The starting design is a 63-residue helical minibinder directed at ribosomal protein L7Ae from Bacillaceae. It rests its second and third helices against a largely hydrophobic, mostly helical surface of the target. All structures and binding effects described here come from computation, and none has been measured in a laboratory.

Target sequence: MLTRGKVNGSTKKLTQMQLTCIWVSDNIIKVLPFILVTLEDMKMSYEKVAQAKSDIIIGTKQTLKAMKNGEVDEVITADDADQSMTFKVADMARQLNIPHTRVASMKELGNACGIDVGAATVAIKQ

Starting binder sequence: GPEEERRVREYFEMAKDVGFSDAVIEAIVRLFLRLARERGFSEEASRFAFRKFLVRLRAALNQ

Computed backbone of the complex, before any changes:
Amino acid sequence: MLTRGKVNGSTKKLTQMQLTCIWVSDNIIKVLPFILVTLEDMKMSYEKVAQAKSDIIIGTKQTLKAMKNGEVDEVITADDADQSMTFKVADMARQLNIPHTRVASMKELGNACGIDVGAATVAIKQ
Amino acid sequence: GPEEERRVREYFEMAKDVGFSDAVIEAIVRLFLRLARERGFSEEASRFAFRKFLVRLRAALNQ
């Protein structure tokens, strides 16, 4: 279907619908890498907790203590946890230059640790 | 199906301020949901990942 104001029946100009489809396709190609990186990062975050097994510390107070003692390579916090507790972990991680990873839920983080309860904070030991 | 369309609307609302047209946003949301489902993400994990994706996207667009 030809539309561009007054067109003499020529098909030289793309319709508005065709232009929209082309524009959508071009933007999707540009956005795809951001989608893929995000999904891979999320998958790797849970996998590294699961693989650390006996080298993890579970719990906010124990994590803060271990961070102060220089025993922690990375901290992971759940975003649905009480922010007053996880803020302390985030703040200390920033101060000590310890990598801090955020994940979606206490339930999933606990599952990655192999426990049957949720976890607000997990540390991976040096 | 109707459940998928409900999720599309939810994610669309999260992304509507990004500055793309409605058609582009809808296409991005549908692509994201398909890729997350293919990778076994739960609904909760997908929602969280989408929020992280939007932070990255907004930063890349200088918003």
């Amino acid at each position: 279907m030809l539309t561009r104001g007054k067109v003499n029946g020529s098909t030289k100009k793309l319709t508005q619908m065709q232009l929209t489809c082309i524009w959508v396709s071009d933007n999707i190609i540009k956005v795809l890498p951001f989608i893929l990186v995000t999904l891979e990062d999320m998958k790797m975050s849970y996998e590294k907790v699961a693989q650390a097994k006996s080298d993890i510390i579970i719990g906010t107070k124990q994590t803060l203590k271990a961070m102060k003692n220089g025993e922690v390579d990375e901290v992971i916090t759940a975003d649905d946890a009480d922010q007053s507790m996880t803020f302390k972990v985030a703040d200390m991680a920033r101060q000590l230059n310890i990598p801090h990873t955020r994940v979606a839920s206490m339930k999933e983080l606990g599952n990655a640790c192999g426990i049957d309860v949720g976890a607000a904070t997990v540390a991976i030991k040096q | 199906g109707p459940e998928e369309e409900r999720r599309v609307r939810e994610y669309f609302e999260m992304a509507k301020d990004v500055g793309f047209s409605d058609a582009v946003i809808e296409a991005i949301v549908r692509l994201f949901l398909r890729l997350a489902r293919e990778r076994g993400f739960s609904e909760e994990a997908s929602r969280f990942a989408f929020r992280k994706f939007l932070v990255r996207l907004r930063a890349a667009l200088n918003q």

From binder helix 2, I28, L31 and F32 cover a stretch of the target that includes V31, I35 and L39. Binder F41 and S42, in the following loop, reach target L39 and E108, respectively. Along helix 3, binder F48 sits among target M42, D79 and R102 to A104, while binder F53 and R56 meet the target around T38. Each candidate is made from the best design so far, called the incumbent, and compared with it. Substitutions always refer to binder residues.

The first candidate is A23D/V24L, in helix 2. Binder A23 only grazes the target, while binder V24 touches target W23, V24 and N27. Predicted binding is about the same, so the starting design stays. The aspartate finds no lasting partner, and the leucine keeps only target N27, which suggests that this edge of the interface tolerates some loss of contact.

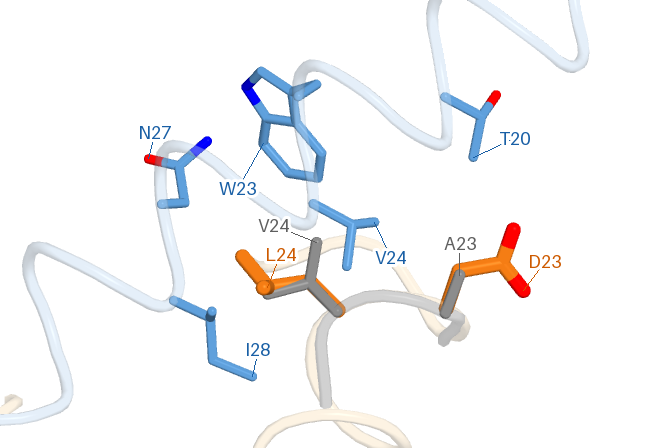
A23D/V24L near target W23, V24 and N27, with old side chains in gray, new ones in orange and target residues in blue. Only one of the repeated predictions is pictured each time, with dashes for its possible hydrogen bonds; some don't hold up in repeat predictions, and the text doesn't count them.

In R39W/R56H, the first arginine lies against target L39, and the second forms a hydrogen bond to target T38 and a salt bridge with D41. The calculation has no real preference, and the incumbent remains. The tryptophan spreads over target L36, L39 and E40, while the shorter histidine loses both polar links. A gain may be offsetting a loss, or neither may matter much.

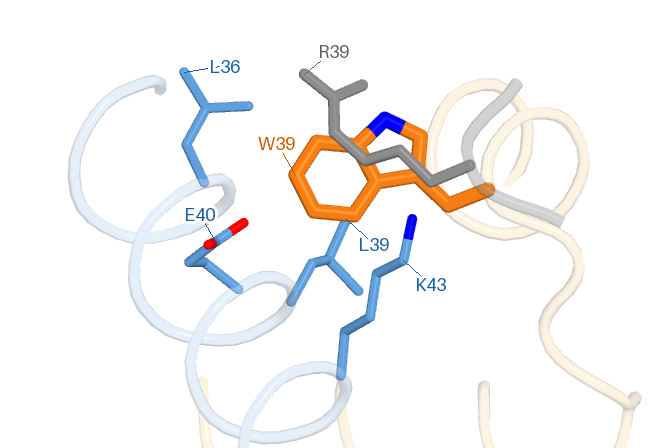
R39W beside target L36, L39, E40 and K43.

S21F/F41E alters two loop residues, a serine touching target W23 and a phenylalanine resting on target L39, M42 and K43. The modelled interaction gets weaker, and the pair is dropped. The new phenylalanine makes no consistent contact, the glutamate hardly reaches the target, and binder S42 loses its hydrogen bond to target E108. A carboxylate is probably poor cover for leucine and methionine, though either substitution could contribute.

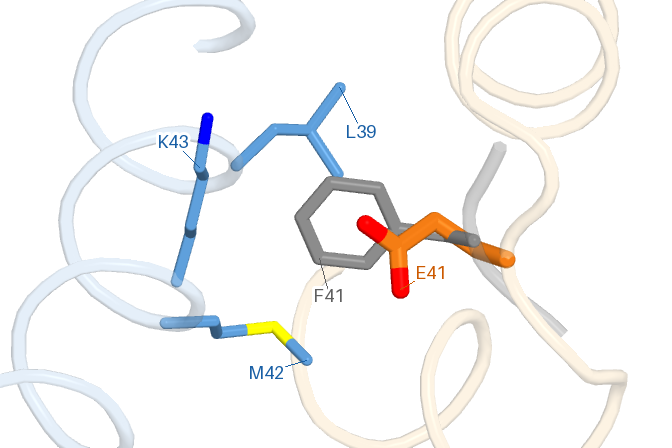
F41E with target L39, M42 and K43.

Next comes L35K/F53T. Binder L35 only skims the target, whereas F53 lies across target V31, F34, I35 and T38. Little change in affinity is expected, and neither substitution is kept. The threonine retains target F34 and I35, the lysine leans on target I35 and L36, and binder L31 and L57 pick up contacts. These neighbors may make up for the missing ring.

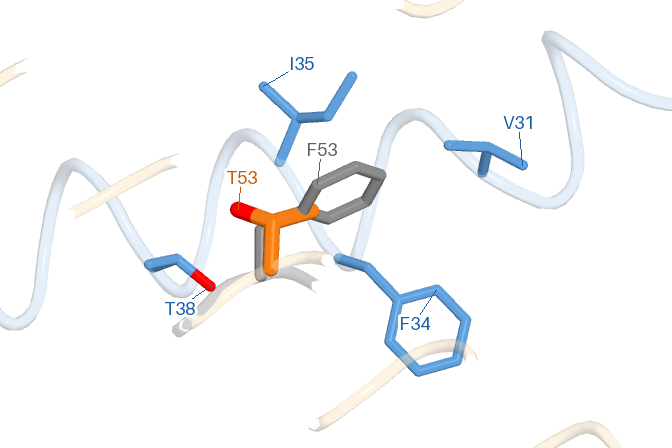
F53T facing target V31, F34, I35 and T38.

F20Y/F48L replaces a loop phenylalanine on target N27 and V31, along with the helix 3 phenylalanine among target M42, D79 and R102 to A104. The candidate comes out level with the incumbent in the calculation and is set aside. The tyrosine keeps the same partners, and the leucine gives up only target D79. Position 48 apparently does not need an aromatic ring.

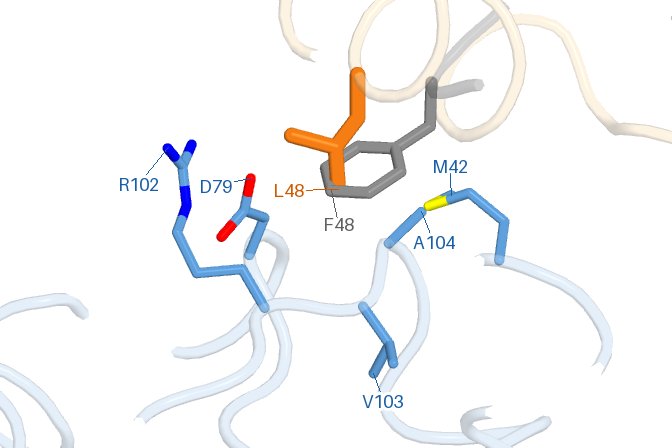
F48L among target M42, D79, R102, V103 and A104.

F20Y/F53I repeats the tyrosine and changes the ring that spans target V31, F34, I35 and T38. Predicted binding barely moves, leaving the incumbent in place. The isoleucine holds target I35 and T38, while binder L57 takes up target F34. As with threonine, a smaller uncharged side chain seems acceptable here when nearby residues share the surface.

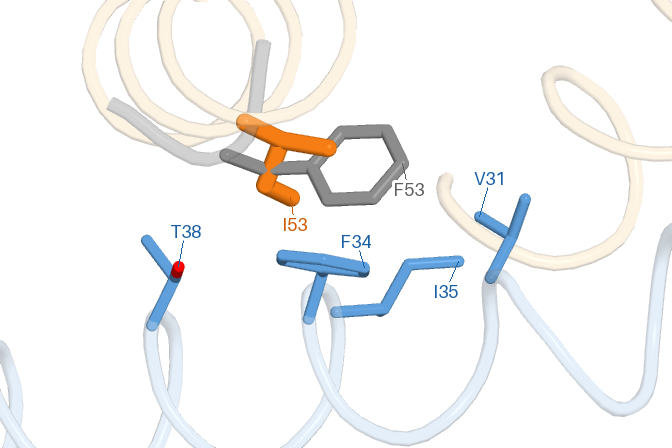
F53I alongside target V31, F34, I35 and T38.

L31E/E44A exchanges a leucine touching target I35 and a glutamate lying close to the like charge of target D80. The modelled interaction is essentially unchanged, and the pair goes no further. Both new side chains merely brush the target, and the hydrogen bond from binder S42 to target E108 disappears. Any relief of repulsion may be cancelled by the lost contacts.

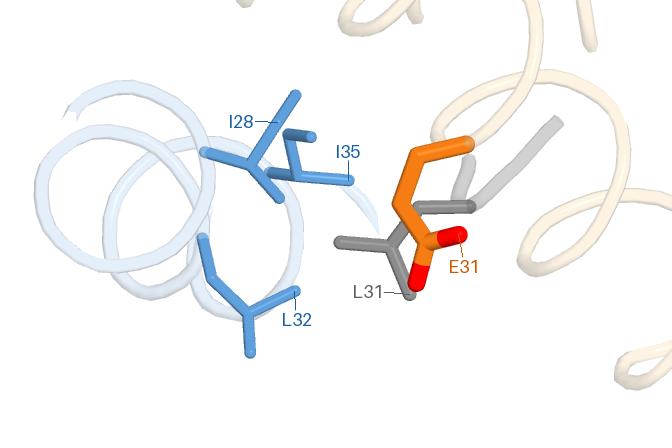
L31E near target I28, L32 and I35.

A45T/F48M falls within helix 3, where A45 scarcely reaches target M42, A104 and E108, and F48 occupies the site between target M42, D79 and R102 to A104. This candidate is favored by the calculation and becomes the incumbent. The threonine lies against target M42 and hydrogen-bonds to Y46 and E108, while the methionine keeps all the phenylalanine's partners. Threonine's methyl and hydroxyl plausibly suit this border between nonpolar and polar surface, although the two substitutions share the credit.

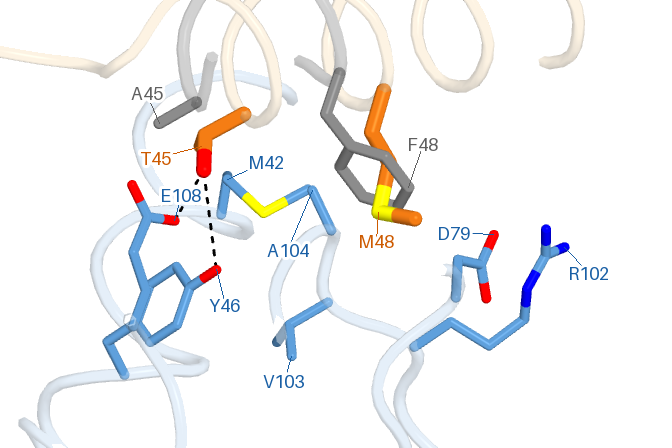
A45T/F48M with target M42, Y46, D79, R102 to A104 and E108.

In F32A/K52W, the phenylalanine covers target I35 and L39, and the lysine lies along target M42 and hydrogen-bonds to the backbone of R102. The calculation strongly disfavors the pair, which is discarded. No reliable bound arrangement emerges, so new contacts cannot be assigned. Lost hydrophobic cover, a bulky ring in the lysine's place, or both could be responsible.

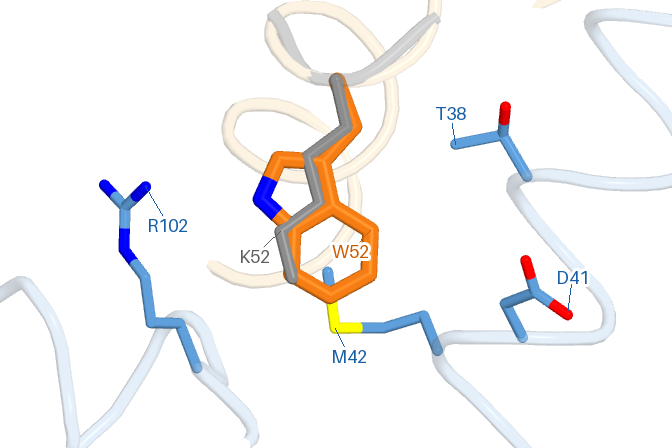
K52W with target T38, D41, M42 and R102.

A23S/F32Y changes an alanine that grazes target V24 and the same phenylalanine over target I35 and L39. No appreciable shift in affinity is expected, so the incumbent stands. Both new residues keep their predecessors' contacts, probably because the ring is preserved and the added hydroxyls are easily accommodated.

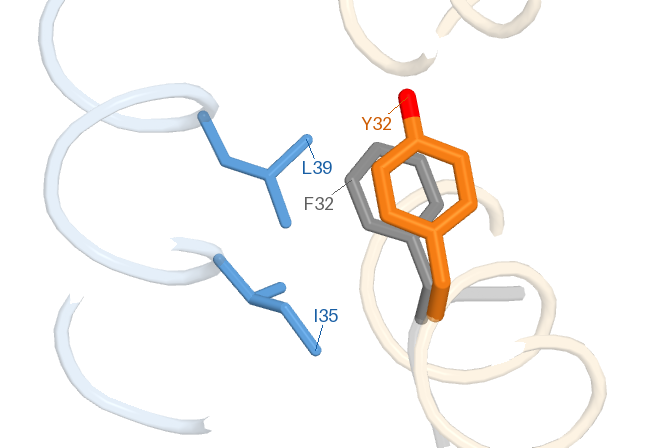
F32Y over target I35 and L39.

F41Y/T45I involves the loop ring on target L39, M42 and K43 and the threonine bonded to target Y46 and E108. Predicted binding is much weaker, and the candidate is rejected. The tyrosine keeps its partners and adds hydrogen bonds to the target backbone, but the isoleucine has no hydroxyl and only brushes M42. Binder S42 and M48 also lose contacts. Disruption of the polar network around target E108 is the likelier cause, though it is not isolated.

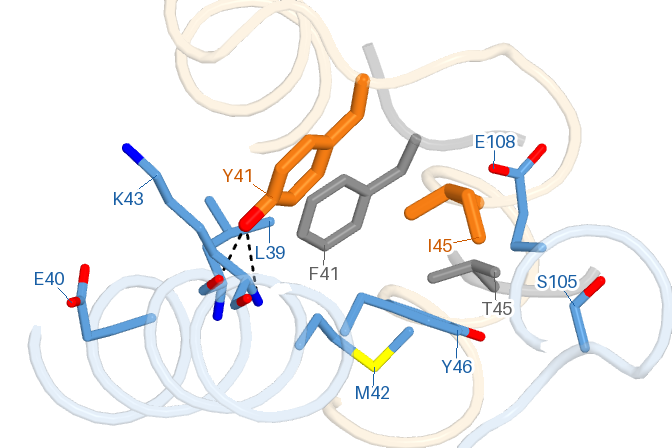
F41Y/T45I near target L39, M42, K43, Y46 and E108.

With A36V/K52R, the residues replaced are an alanine just within reach of target L39 and the lysine spanning target M42 and the R102 backbone. The modelled interaction gets stronger, and both substitutions are carried forward. The valine settles against target L39, and the arginine preserves the lysine's contacts. The larger hydrophobic group may fill a gap, and the guanidinium may engage the backbone better, but their effects cannot be separated.

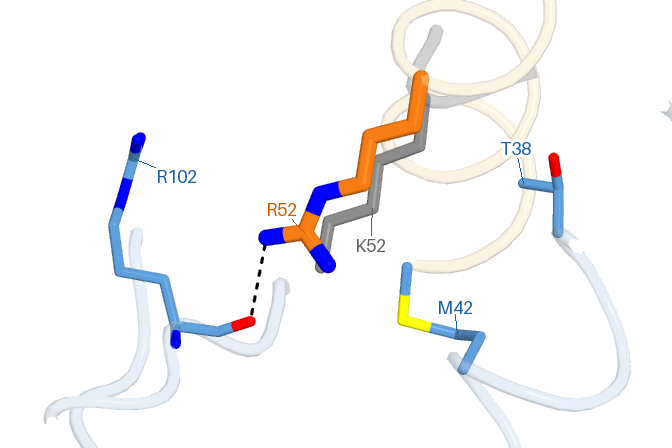
K52R beside target T38, M42 and R102.

A27N/E44P replaces an alanine touching target I28 and a glutamate that now only skirts target A104 and S105. The pair is expected to enhance affinity and becomes the incumbent. The contacts do not explain this, since both new residues hardly meet the target and binder F41 loses target M42 and K43. Proline might steady the first turn of helix 3, a role that alanine would not fill in the same way.

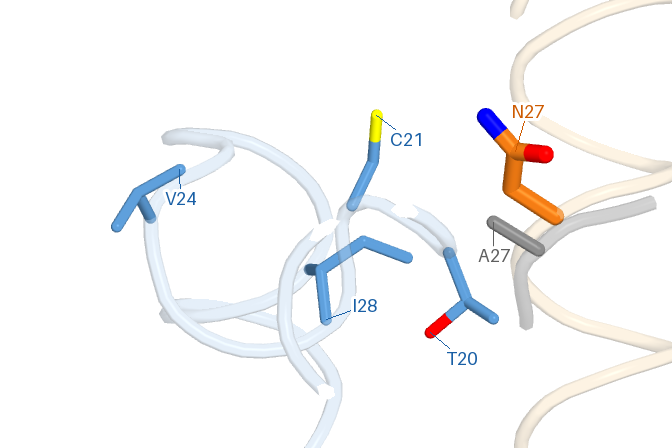
A27N near target T20, C21, V24 and I28.

In R34W/S42N, the arginine has no regular partner on the target, and the serine hydrogen-bonds to target E108. Predicted binding is weaker, so neither is adopted. The tryptophan also stays clear of the target, while the asparagine bonds to both target S105 and E108. The contacts give no reason for the decline, which shows that extra hydrogen bonds need not improve a prediction.

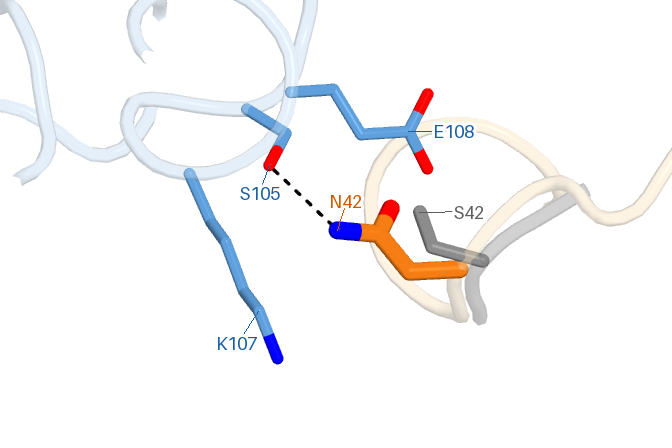
S42N with target S105, K107 and E108.

F32Y/R52E revisits the ring over target I35 and L39, together with the arginine on target M42 and the R102 backbone. It is disfavored by the calculation, and the incumbent holds. The tyrosine keeps its contacts, but the glutamate loses the arginine's and only grazes target T38. Because F32Y appeared in a neutral candidate earlier, suspicion falls on the glutamate, which cannot donate a hydrogen bond to a backbone carbonyl.

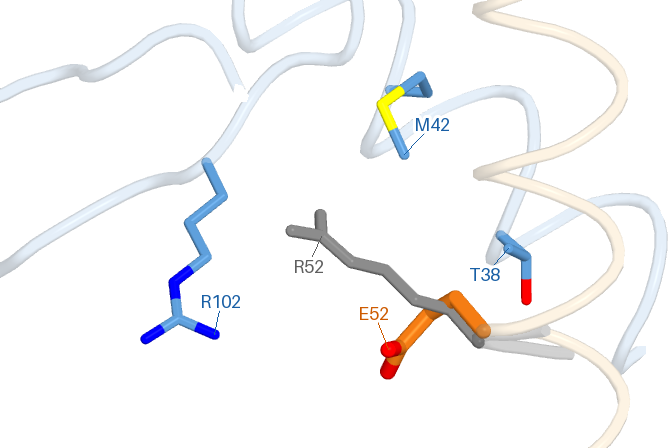
R52E near target T38, M42 and R102.

R34M/M48A changes the same unengaged arginine and the methionine nestled among target M42, D79, V103 and A104. A large reduction in affinity is expected, and the pair is abandoned. The new methionine reaches target M17, but the alanine makes only faint contact with target M42 and A104. It probably leaves empty a site that phenylalanine, leucine and methionine can each fill.

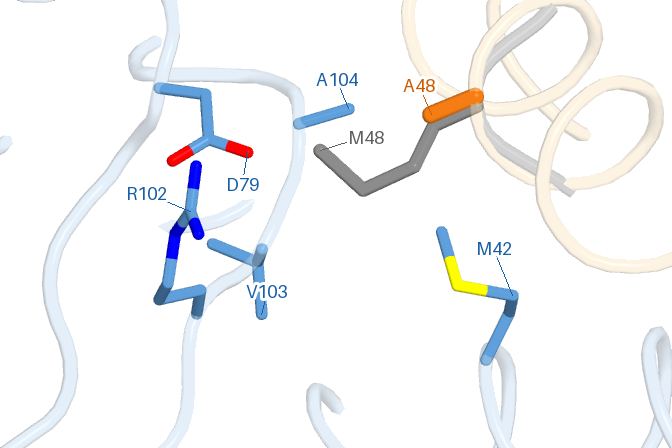
M48A among target M42, D79, R102, V103 and A104.

M48E/R52E alters that methionine along with the arginine bonded to the backbone of target R102. The modelled interaction gets far weaker, so the incumbent is retained. Both glutamates touch target M42, but position 48 loses target D79 and V103, and the backbone hydrogen bond is gone. Negative charge likely fits poorly in a partly nonpolar site flanked by target D41 and D79.

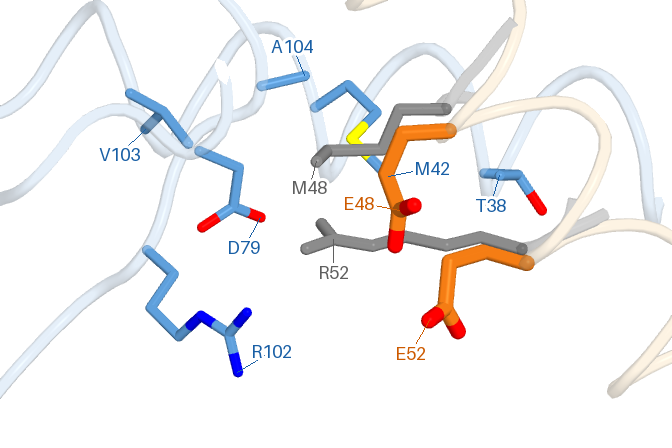
M48E/R52E with target T38, M42, D79 and R102 to A104.

T45A/F53K replaces the threonine bonded to target Y46 and E108 and the ring across target V31, F34, I35 and T38. Predicted binding is far weaker, and this pair is also left behind. The binder adopts a different pose, with the alanine almost out of contact and the lysine touching target F34 and V37 and forming a salt bridge with D41. Losing the threonine's bonds while placing a charge on a hydrophobic patch may dislodge the original arrangement.

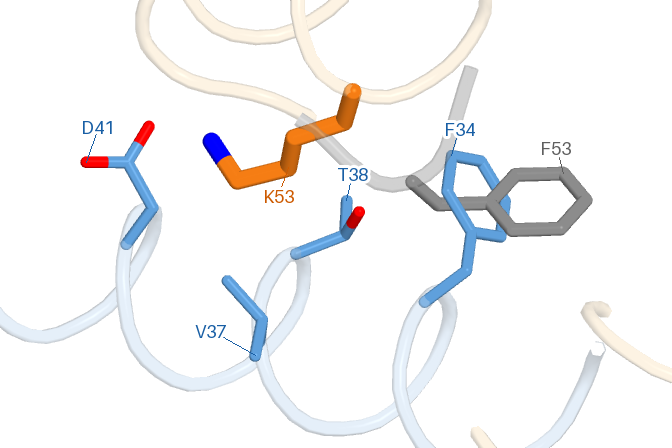
F53K near target F34, V37, T38 and D41, with the old binder overlaid on the new pose.

The best design overall carries A27N/A36V/E44P/A45T/F48M/K52R. Its predicted binding is much stronger than that of the starting design, and its interface is modelled with confidence.

Final binder sequence: GPEEERRVREYFEMAKDVGFSDAVIENIVRLFLRLVRERGFSEPTSRMAFRRFLVRLRAALNQ

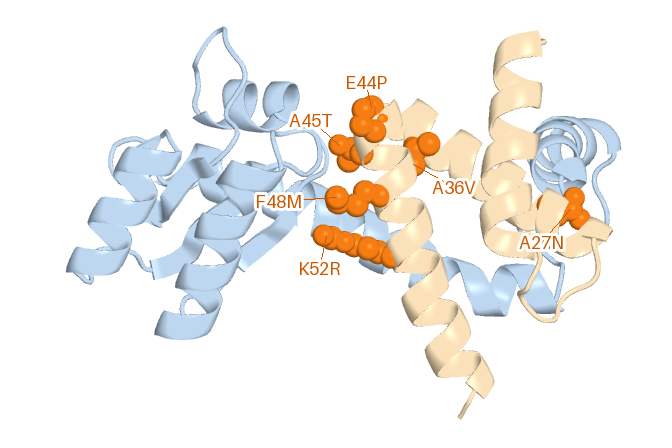
The whole final complex, with the target in pale blue, the binder in pale orange and the side chains that differ from the start as orange spheres.

For this target, the predictions favor hydrophobic cover along the helix bearing I35, L39 and M42, secured by polar contacts at its margin. Binder position 48 does well with a sizable nonpolar side chain such as methionine, and position 45 with a threonine that reaches target Y46 and E108, supported by serine at 42. Position 52 suits a long, positive hydrogen-bond donor directed at the backbone of target R102. Rings at binder positions 32 and 41 and valine at 36 cover target L39, while position 53 accepts phenylalanine or a smaller uncharged residue. Asparagine at 27 and proline at 44 are favored together, for reasons the contacts leave open.

The calculations argue against glutamate at binder positions 41, 48 or 52, alanine at 48, lysine at 53, loss of the hydroxyl at 45, and alanine at 32 combined with tryptophan at 52. Because every substitution was made as part of a pair, these preferences for individual positions remain inferences.